# Substitutions in a minibinder against shikimate kinase

The target is shikimate kinase from Bacteroidota.

Target sequence: MRYFLIGFMGCGKSTIGKKLAKKIGYSFIDLDRYIESKLYKTILEIFNEKGEAEFRLIETKYLKEVSLFEDIVISTGGGTPCFFENLDLMKSSGKVIYLHLEHQALVNRLLNSKRYDRPLLEKLNRDDLDIFVSNKMSEREAFYEQAHIKISALSIDIDELATKIL

Starting binder sequence: MKKIILTEEQQQELIEVNKEILKEVEKPEDKKLTRDFIEVVKDNRDAQFLLTAIEMIFSYNEDFAADVLFLLLKFMRENQ

A model of the two together, with the target as the first chain:
């Protein structure tokens, strides 16, 4: 079987994906790490050199490749489901799990990220973050909601998730 | 779509913040991430391009990406 994790940035796709794979005895792949291992460059290097349009073609190519593996949990980037036929590919080749955080929970997680020496954080405008999350979610929610399974990523219980997908 | 371009001063400030982060980062993978992002900022002032790069960083280090996200959002607001 194949399980694909999708969701907004900061929802914990790779962390939860690793724990789930270990729990159910599956292998784990982070799609971005897989691309890097094949091209011998970081995602940021590829993106900077080639731009978004070509990166998304590369992303689709390697998504197709990992979609042929068996007994695997695959974490994707936040944008992965939103390009080309990527979402349809994932749904036809396995089960898509949307790790969902509501607007406020996502904002709070981003605000509470751990930092080295954060004196400027006190001056940041929360309204900027609220607008960013709202806009980005409105662009992507239609893709994420097409997942087979929607799970709250807030305080997730891996045992419950494993039971729900088995 | 409305294109927002950072000023040269905003670009330099984003670079300098990340250079300070680089001094405090200990793990080699996080050092490379920080250096790679500095190169992205040097090469591109388009706010959407930088937002996409930051989203990619979240797959590596959510703490790092959140810092630079806040600063970028501030600059975007100032340029509206």
């Amino acid at each position: 079987m194949r399980y694909f994790l999708i969701g907004f940035m900061g929802c914990g796709k790779s962390t939860i994906g690793k724990k789930l794979a270990k729990k159910i005895g599956y292998s784990f792949i982070d799609l971005d790490r897989y691309i890097e291992s094949k091209l011998y460059k970081t995602i940021l290097e590829i993106f900077n050199e080639k731009g978004e349009a070509e990166f998304r073609l590369i992303e689709t190519k390697y998504l197709k490749e990992v979609s042929l593996f068996e007994d695997i949990v695959i974490s994707t980037g936040g944008g992965t489901p939103c390009f080309f036929e990527n979402l349809d590919l994932m749904k036809s080749s396995g089960k898509v799990i949307y790790l969902h955080l509501e607007h406020q929970a996502l904002v709070n997680r981003l605000l509470n990220s751990k930092r080295y020496d954060r004196p400027l954080l006190e001056k940041l405008n929360r309204d900027d973050l609220d607008i960013f999350v709202s806009n980005k979610m409105s662009e992507r929610e239609a893709f994420y909601e097409q997942a087979h399974i929607k799970i709250s990523a807030l305080s997730i219980d891996i045992d419950e998730l494993a039971t729900k997908i088995l | 779509m409305k294109k927002i371009i950072l000023t040269e001063e905003q670009q330099q400030e984003l670079i300098e913040v990340n250079k300070e982060i680089l001094k405090e980062v200990e793990k080699p993978e996080d050092k490379k991430l920080t250096r790679d992002f500095i190169e992205v900022v040097k090469d591109n002032r388009d706010a959407q391009f930088l937002l996409t790069a930051i989203e990619m960083i979240f797959s590596y280090n959510e703490d790092f990406a959140a810092d630079v996200l806040f600063l970028l959002l501030k600059f975007m607001r100032e340029n509206q």

All structures and binding effects here are computational predictions, not experimental measurements.

## A to L at position 53

The starting design is the first baseline. Its A53, in helix 3, rests against target F47. Modelling the substitution to L suggests much poorer binding.

L53 touches both F47 and L44 of the target, but binder D36 and D43 lose their hydrogen bonds to target T42 and N48. The larger side chain probably pushes the neighbouring helix 2 out of register. A53 stays.

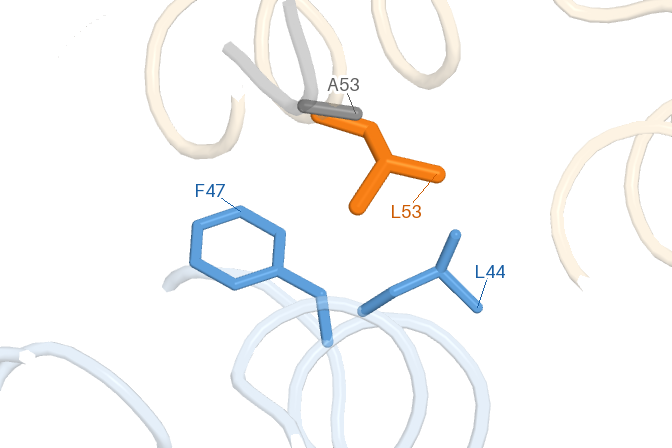
A to L at position 53, with the old side chain in gray, the new one in orange and target L44 and F47 in blue. Throughout, dashed lines are the polar contacts of just the one model drawn; a bond that most other predictions lack is treated as absent in the text.

## L to R at position 73

Binder L73, in helix 4, packs against target D128, L129 and F132. For the R mutant, the predicted verdict is strongly detrimental.

R73 keeps only D128, and binder R77 no longer packs on that residue. Arginine might seem a natural partner for aspartate, but no salt bridge appears, and giving up the nonpolar contacts with L129 and F132 is the likely cost. L73 is retained.

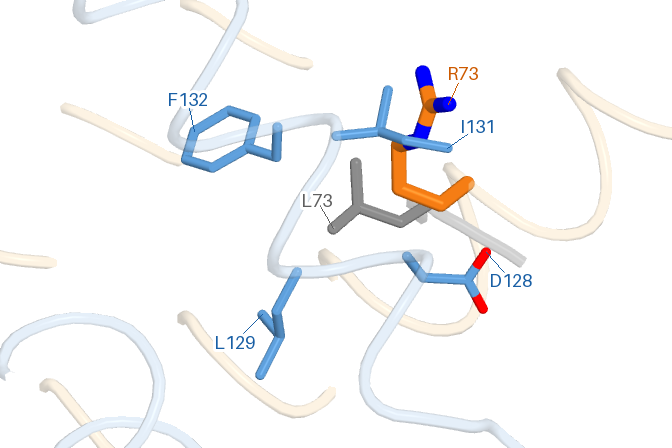
L to R at position 73, with target D128, L129, I131 and F132.

## E to Y at position 55

Binder E55, in helix 3, lies against target M9 and forms a salt bridge with R140. With Y in its place, the binder plausibly binds far worse, according to the prediction.

The mutant cannot be placed reliably on the target, so its contacts are unknown. Tyrosine removes the charge and adds a bulky ring, and either could be responsible. The baseline keeps E55.

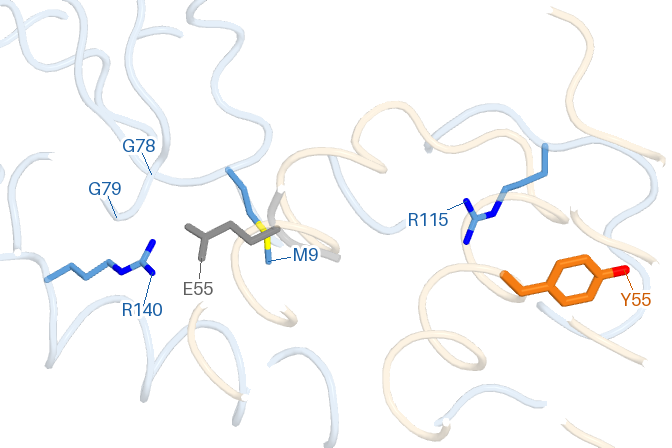
E to Y at position 55, laid onto the baseline's pose, with target M9, G78, G79, R115 and R140.

## D to N at position 36

Binder D36, in helix 2, hydrogen-bonds to target T42 and packs on L44, close to the like charge of E45. The substitution to N leaves an equally good binder in the model.

N36 preserves both contacts and also packs on E45, while binder K32 loses its salt bridge to E45. Relief of repulsion may be offset by that loss. The substitution is not carried forward.

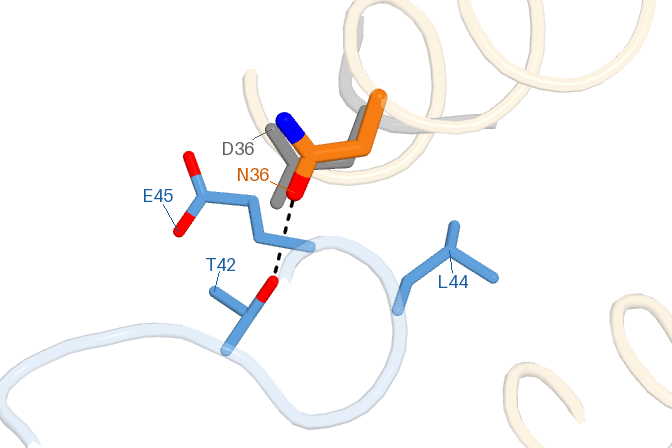
D to N at position 36, with target T42, L44 and E45.

## A to I at position 66

Binder A66, in helix 4, only grazes target L110 and S113. All told, the I mutant is predicted to bind about as strongly as the baseline.

I66 packs properly against L110, but binder F70 loses touch with target L121. One nonpolar contact seems to be traded for another, and A66 remains.

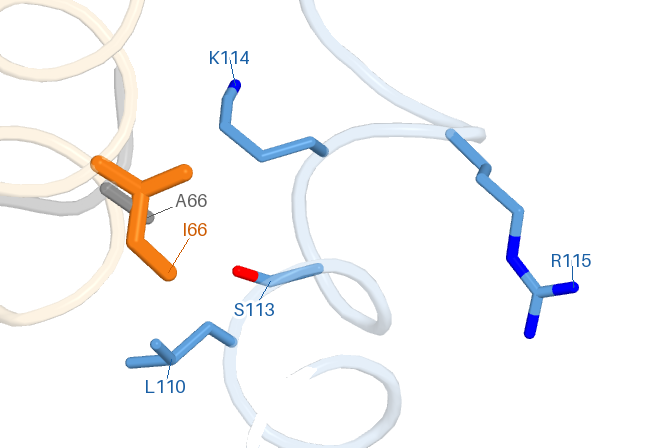
A to I at position 66, with target L110, S113, K114 and R115.

## Y to R at position 60

Binder Y60, in helix 3, packs against and hydrogen-bonds to target R33 and E36, with another hydrogen bond to the I43 backbone. After the substitution to R, the binder is expected to bind more tightly.

R60 gives up those hydrogen bonds but forms a salt bridge with E36, still packing on R33 despite their like charges. Elsewhere, binder I21 reaches target Y116 and binder F49 reaches G51, while D63 and F70 lose their contacts with target S113 and L121. The new ion pair probably outweighs the losses. This mutant becomes the baseline.

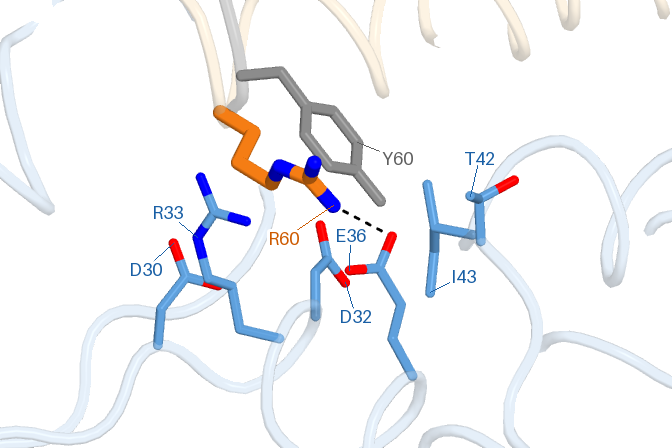
Y to R at position 60, with target D30, D32, R33, E36, T42 and I43.

## T to I at position 52

Binder T52, in helix 3, packs on target F47. Modelling I here suggests essentially unchanged binding.

I52 keeps F47 and also reaches target E52. Both side chains are β-branched and probably meet the ring similarly, while a charged glutamate offers little to extra hydrocarbon. T52 stays.

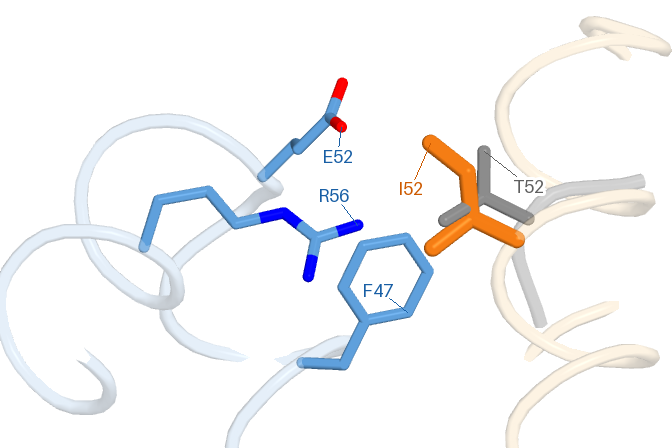
T to I at position 52, with target F47, E52 and R56.

## A to Y at position 53

In the current baseline, binder A53 still sits against target F47. The computed verdict on the Y mutant is severely detrimental.

Like leucine, Y53 touches target L44 and F47 while disturbing helix 2: binder K32 loses T42 and its salt bridge to E45, and D36 loses its hydrogen bond to T42. Two chemically different large residues behave alike, which points to size as the problem. A53 is kept.

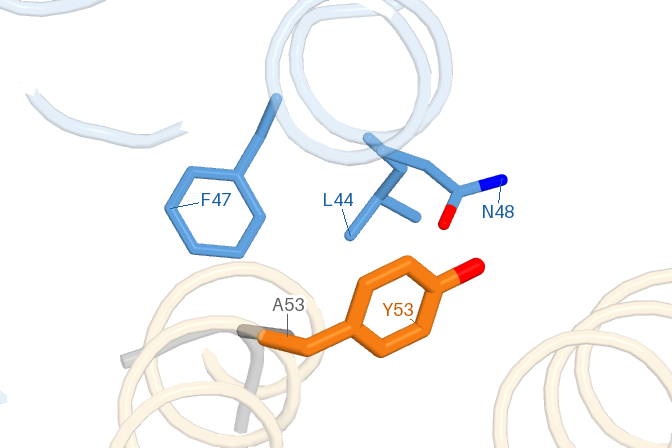
A to Y at position 53, with target L44, F47 and N48.

## F to I at position 58

Binder F58, in helix 3, packs on target M9 and L110. With I in place, the model suggests that the binder holds the target about equally well.

I58 retains M9 but not L110, and binder I21 parts from target Y116. A smaller nonpolar residue apparently suffices to cover the methionine. The baseline keeps F58.

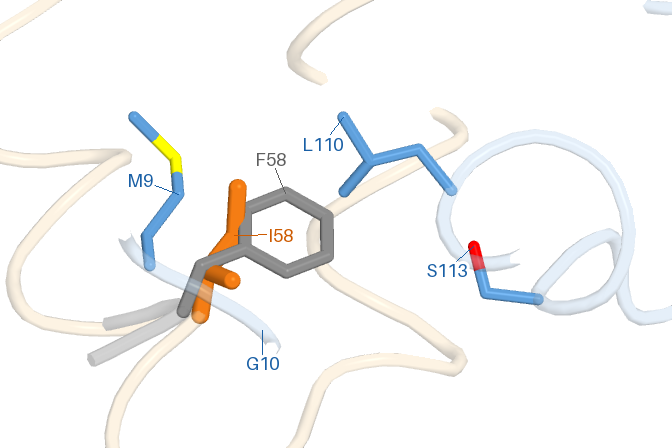
F to I at position 58, with target M9, G10, L110 and S113.

## F to L at position 70

Binder F70, in helix 4, lies among target L111, L124 and L129. The substitution to L leaves predicted binding much as it was.

L70 loses L111 but still meets the other two leucines. This patch seems to accept an aliphatic side chain as readily as a ring. F70 remains.

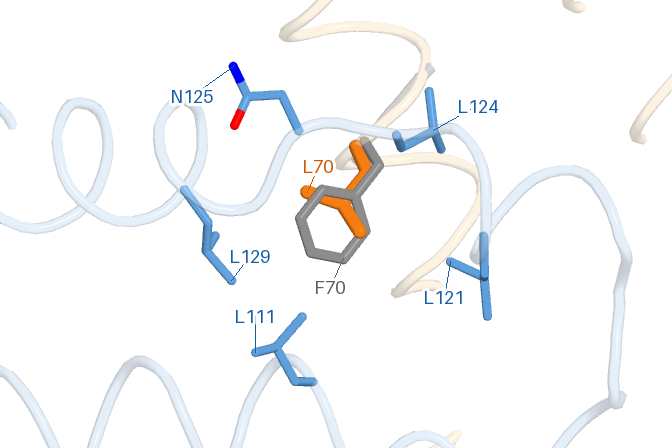
F to L at position 70, with target L111, L121, L124, N125 and L129.

## L to Y at position 73

Binder L73 still packs against target D128, L129 and F132. Overall, the Y mutant is predicted to bind more weakly.

Y73 hydrogen-bonds to the D128 backbone and packs on D128 and F132, but loses L129. Arginine lost both L129 and F132 and suffered more against its own baseline, suggesting that nonpolar fit matters more here than an added polar bond. L73 is retained.

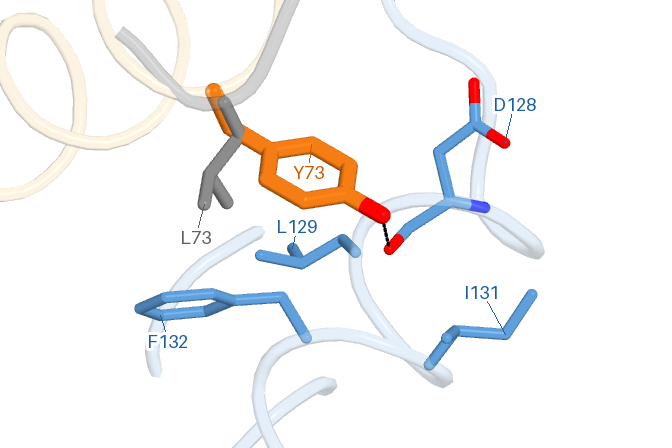
L to Y at position 73, with target D128, L129, I131 and F132.

## D to N at position 67

Binder D67, in helix 4, formed salt bridges with target R115 and R118 in the starting design, but in the current baseline it merely brushes Y116 and L121. After the substitution to N, the binder likely binds tighter, by the model's estimate.

N67 hydrogen-bonds to the backbone of target K114 and Y116 and packs on R115. Binder D63 regains target S113, and F70 reaches L110. An amide can donate hydrogen bonds as well as accept them, which probably suits this loop's backbone better than a carboxylate does. The mutant, carrying R60 and N67, becomes the baseline.

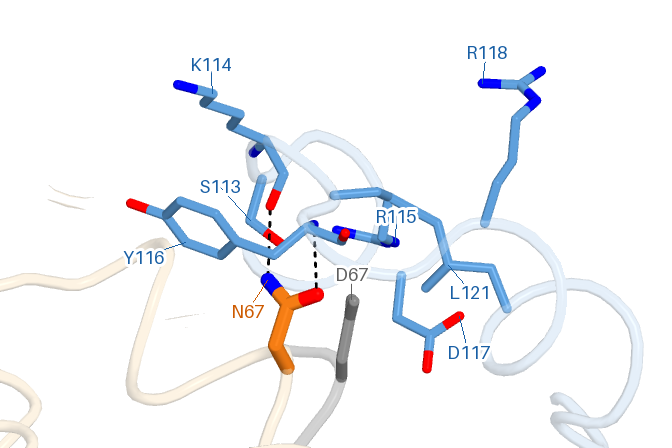
D to N at position 67, with target S113, K114, R115, Y116, D117, R118 and L121.

## E to K at position 24

Binder E24, in helix 1, packs on target Y116. Modelling the charge reversal to K suggests no real change in binding.

K24 keeps that contact and adds a hydrogen bond to the Y116 backbone, while binder M56 loses target L44. Charge appears to matter little at position 24. E24 stays.

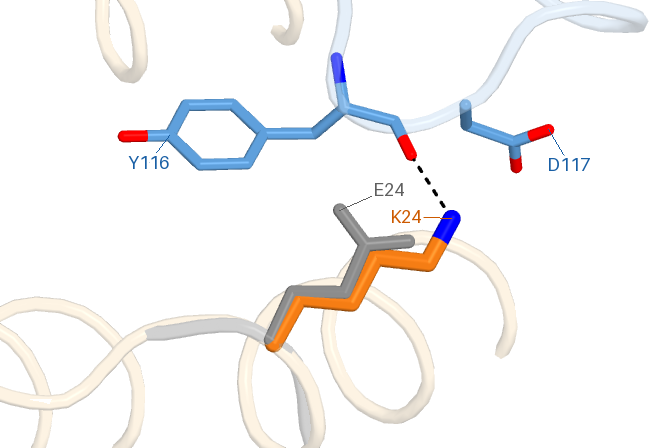
E to K at position 24, with target Y116 and D117.

## V to I at position 40

Binder V40, in helix 2, packs on target N48. For the I mutant, the predicted verdict is inconsequential.

I40 touches target L44 as well as N48. There seems to be room for one more carbon but little reward for it, and V40 is kept.

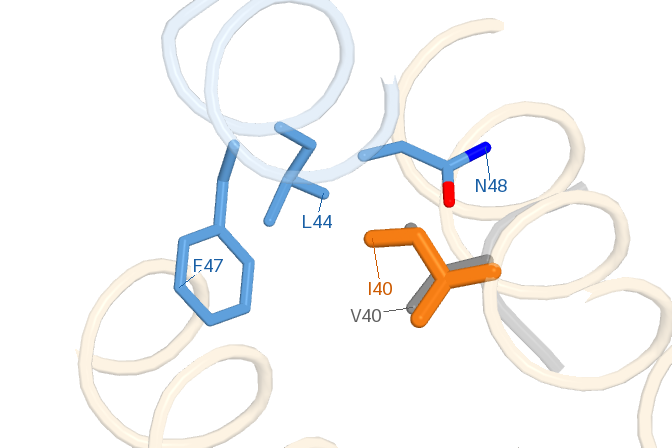
V to I at position 40, with target L44, F47 and N48.

## E to D at position 24

Binder E24 still rests on target Y116. With the shorter D in place, predicted binding is about the same.

D24 instead packs on target R118 and forms a salt bridge with it, while binder V25 loses Y116. As with lysine, the contacts rearrange without apparent benefit, perhaps because this part of the target loop is adaptable. The substitution is not adopted.

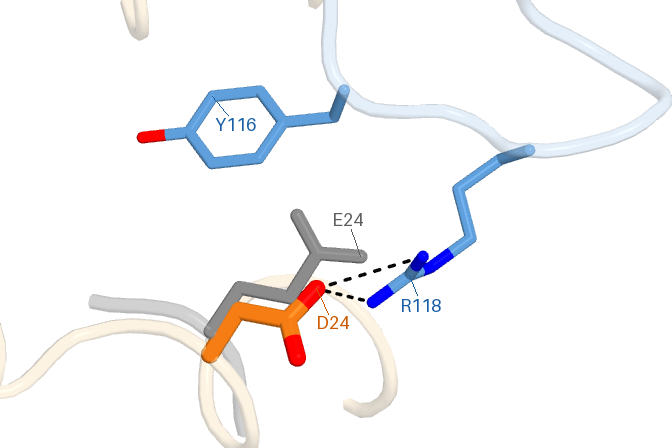
E to D at position 24, with target Y116 and R118.

## The resulting design

The best design carries two substitutions, Y to R at position 60 and D to N at position 67. It has a confidently modelled interface and is predicted to bind far better than the starting design.

Final binder sequence: MKKIILTEEQQQELIEVNKEILKEVEKPEDKKLTRDFIEVVKDNRDAQFLLTAIEMIFSRNEDFAANVLFLLLKFMRENQ

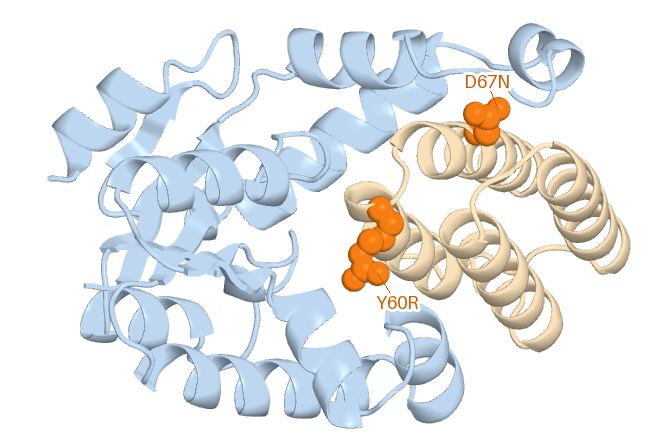
The final complex, with the target in pale blue, the binder in pale orange and the side chains that differ from the start as orange spheres.

## What the target wants from a binder

The predictions favor nonpolar packing from binder helices 3 and 4, with well-matched polar partners alongside. Around target F47, covered by binder F49, T52, A53 and M56, position 53 should stay small: leucine and tyrosine both disrupt the contacts of helix 2. Against target L129 and F132, position 73 favors leucine over tyrosine and especially over arginine. Positions 58 and 70 are less exacting, accepting either phenylalanine or the smaller nonpolar residue tried at each.

Among polar positions, the predictions favor arginine at 60 to pair with target E36, asparagine at 67 to bond to the backbone of target K114 and Y116, and glutamate rather than tyrosine at 55, opposite target R140. The substitutions tried at binder positions 24, 36, 40, 52 and 66 make little predicted difference, even when they add contacts. The changes to avoid are bulk at 53, loss of nonpolar packing at 73, and a large ring in place of the charge at 55.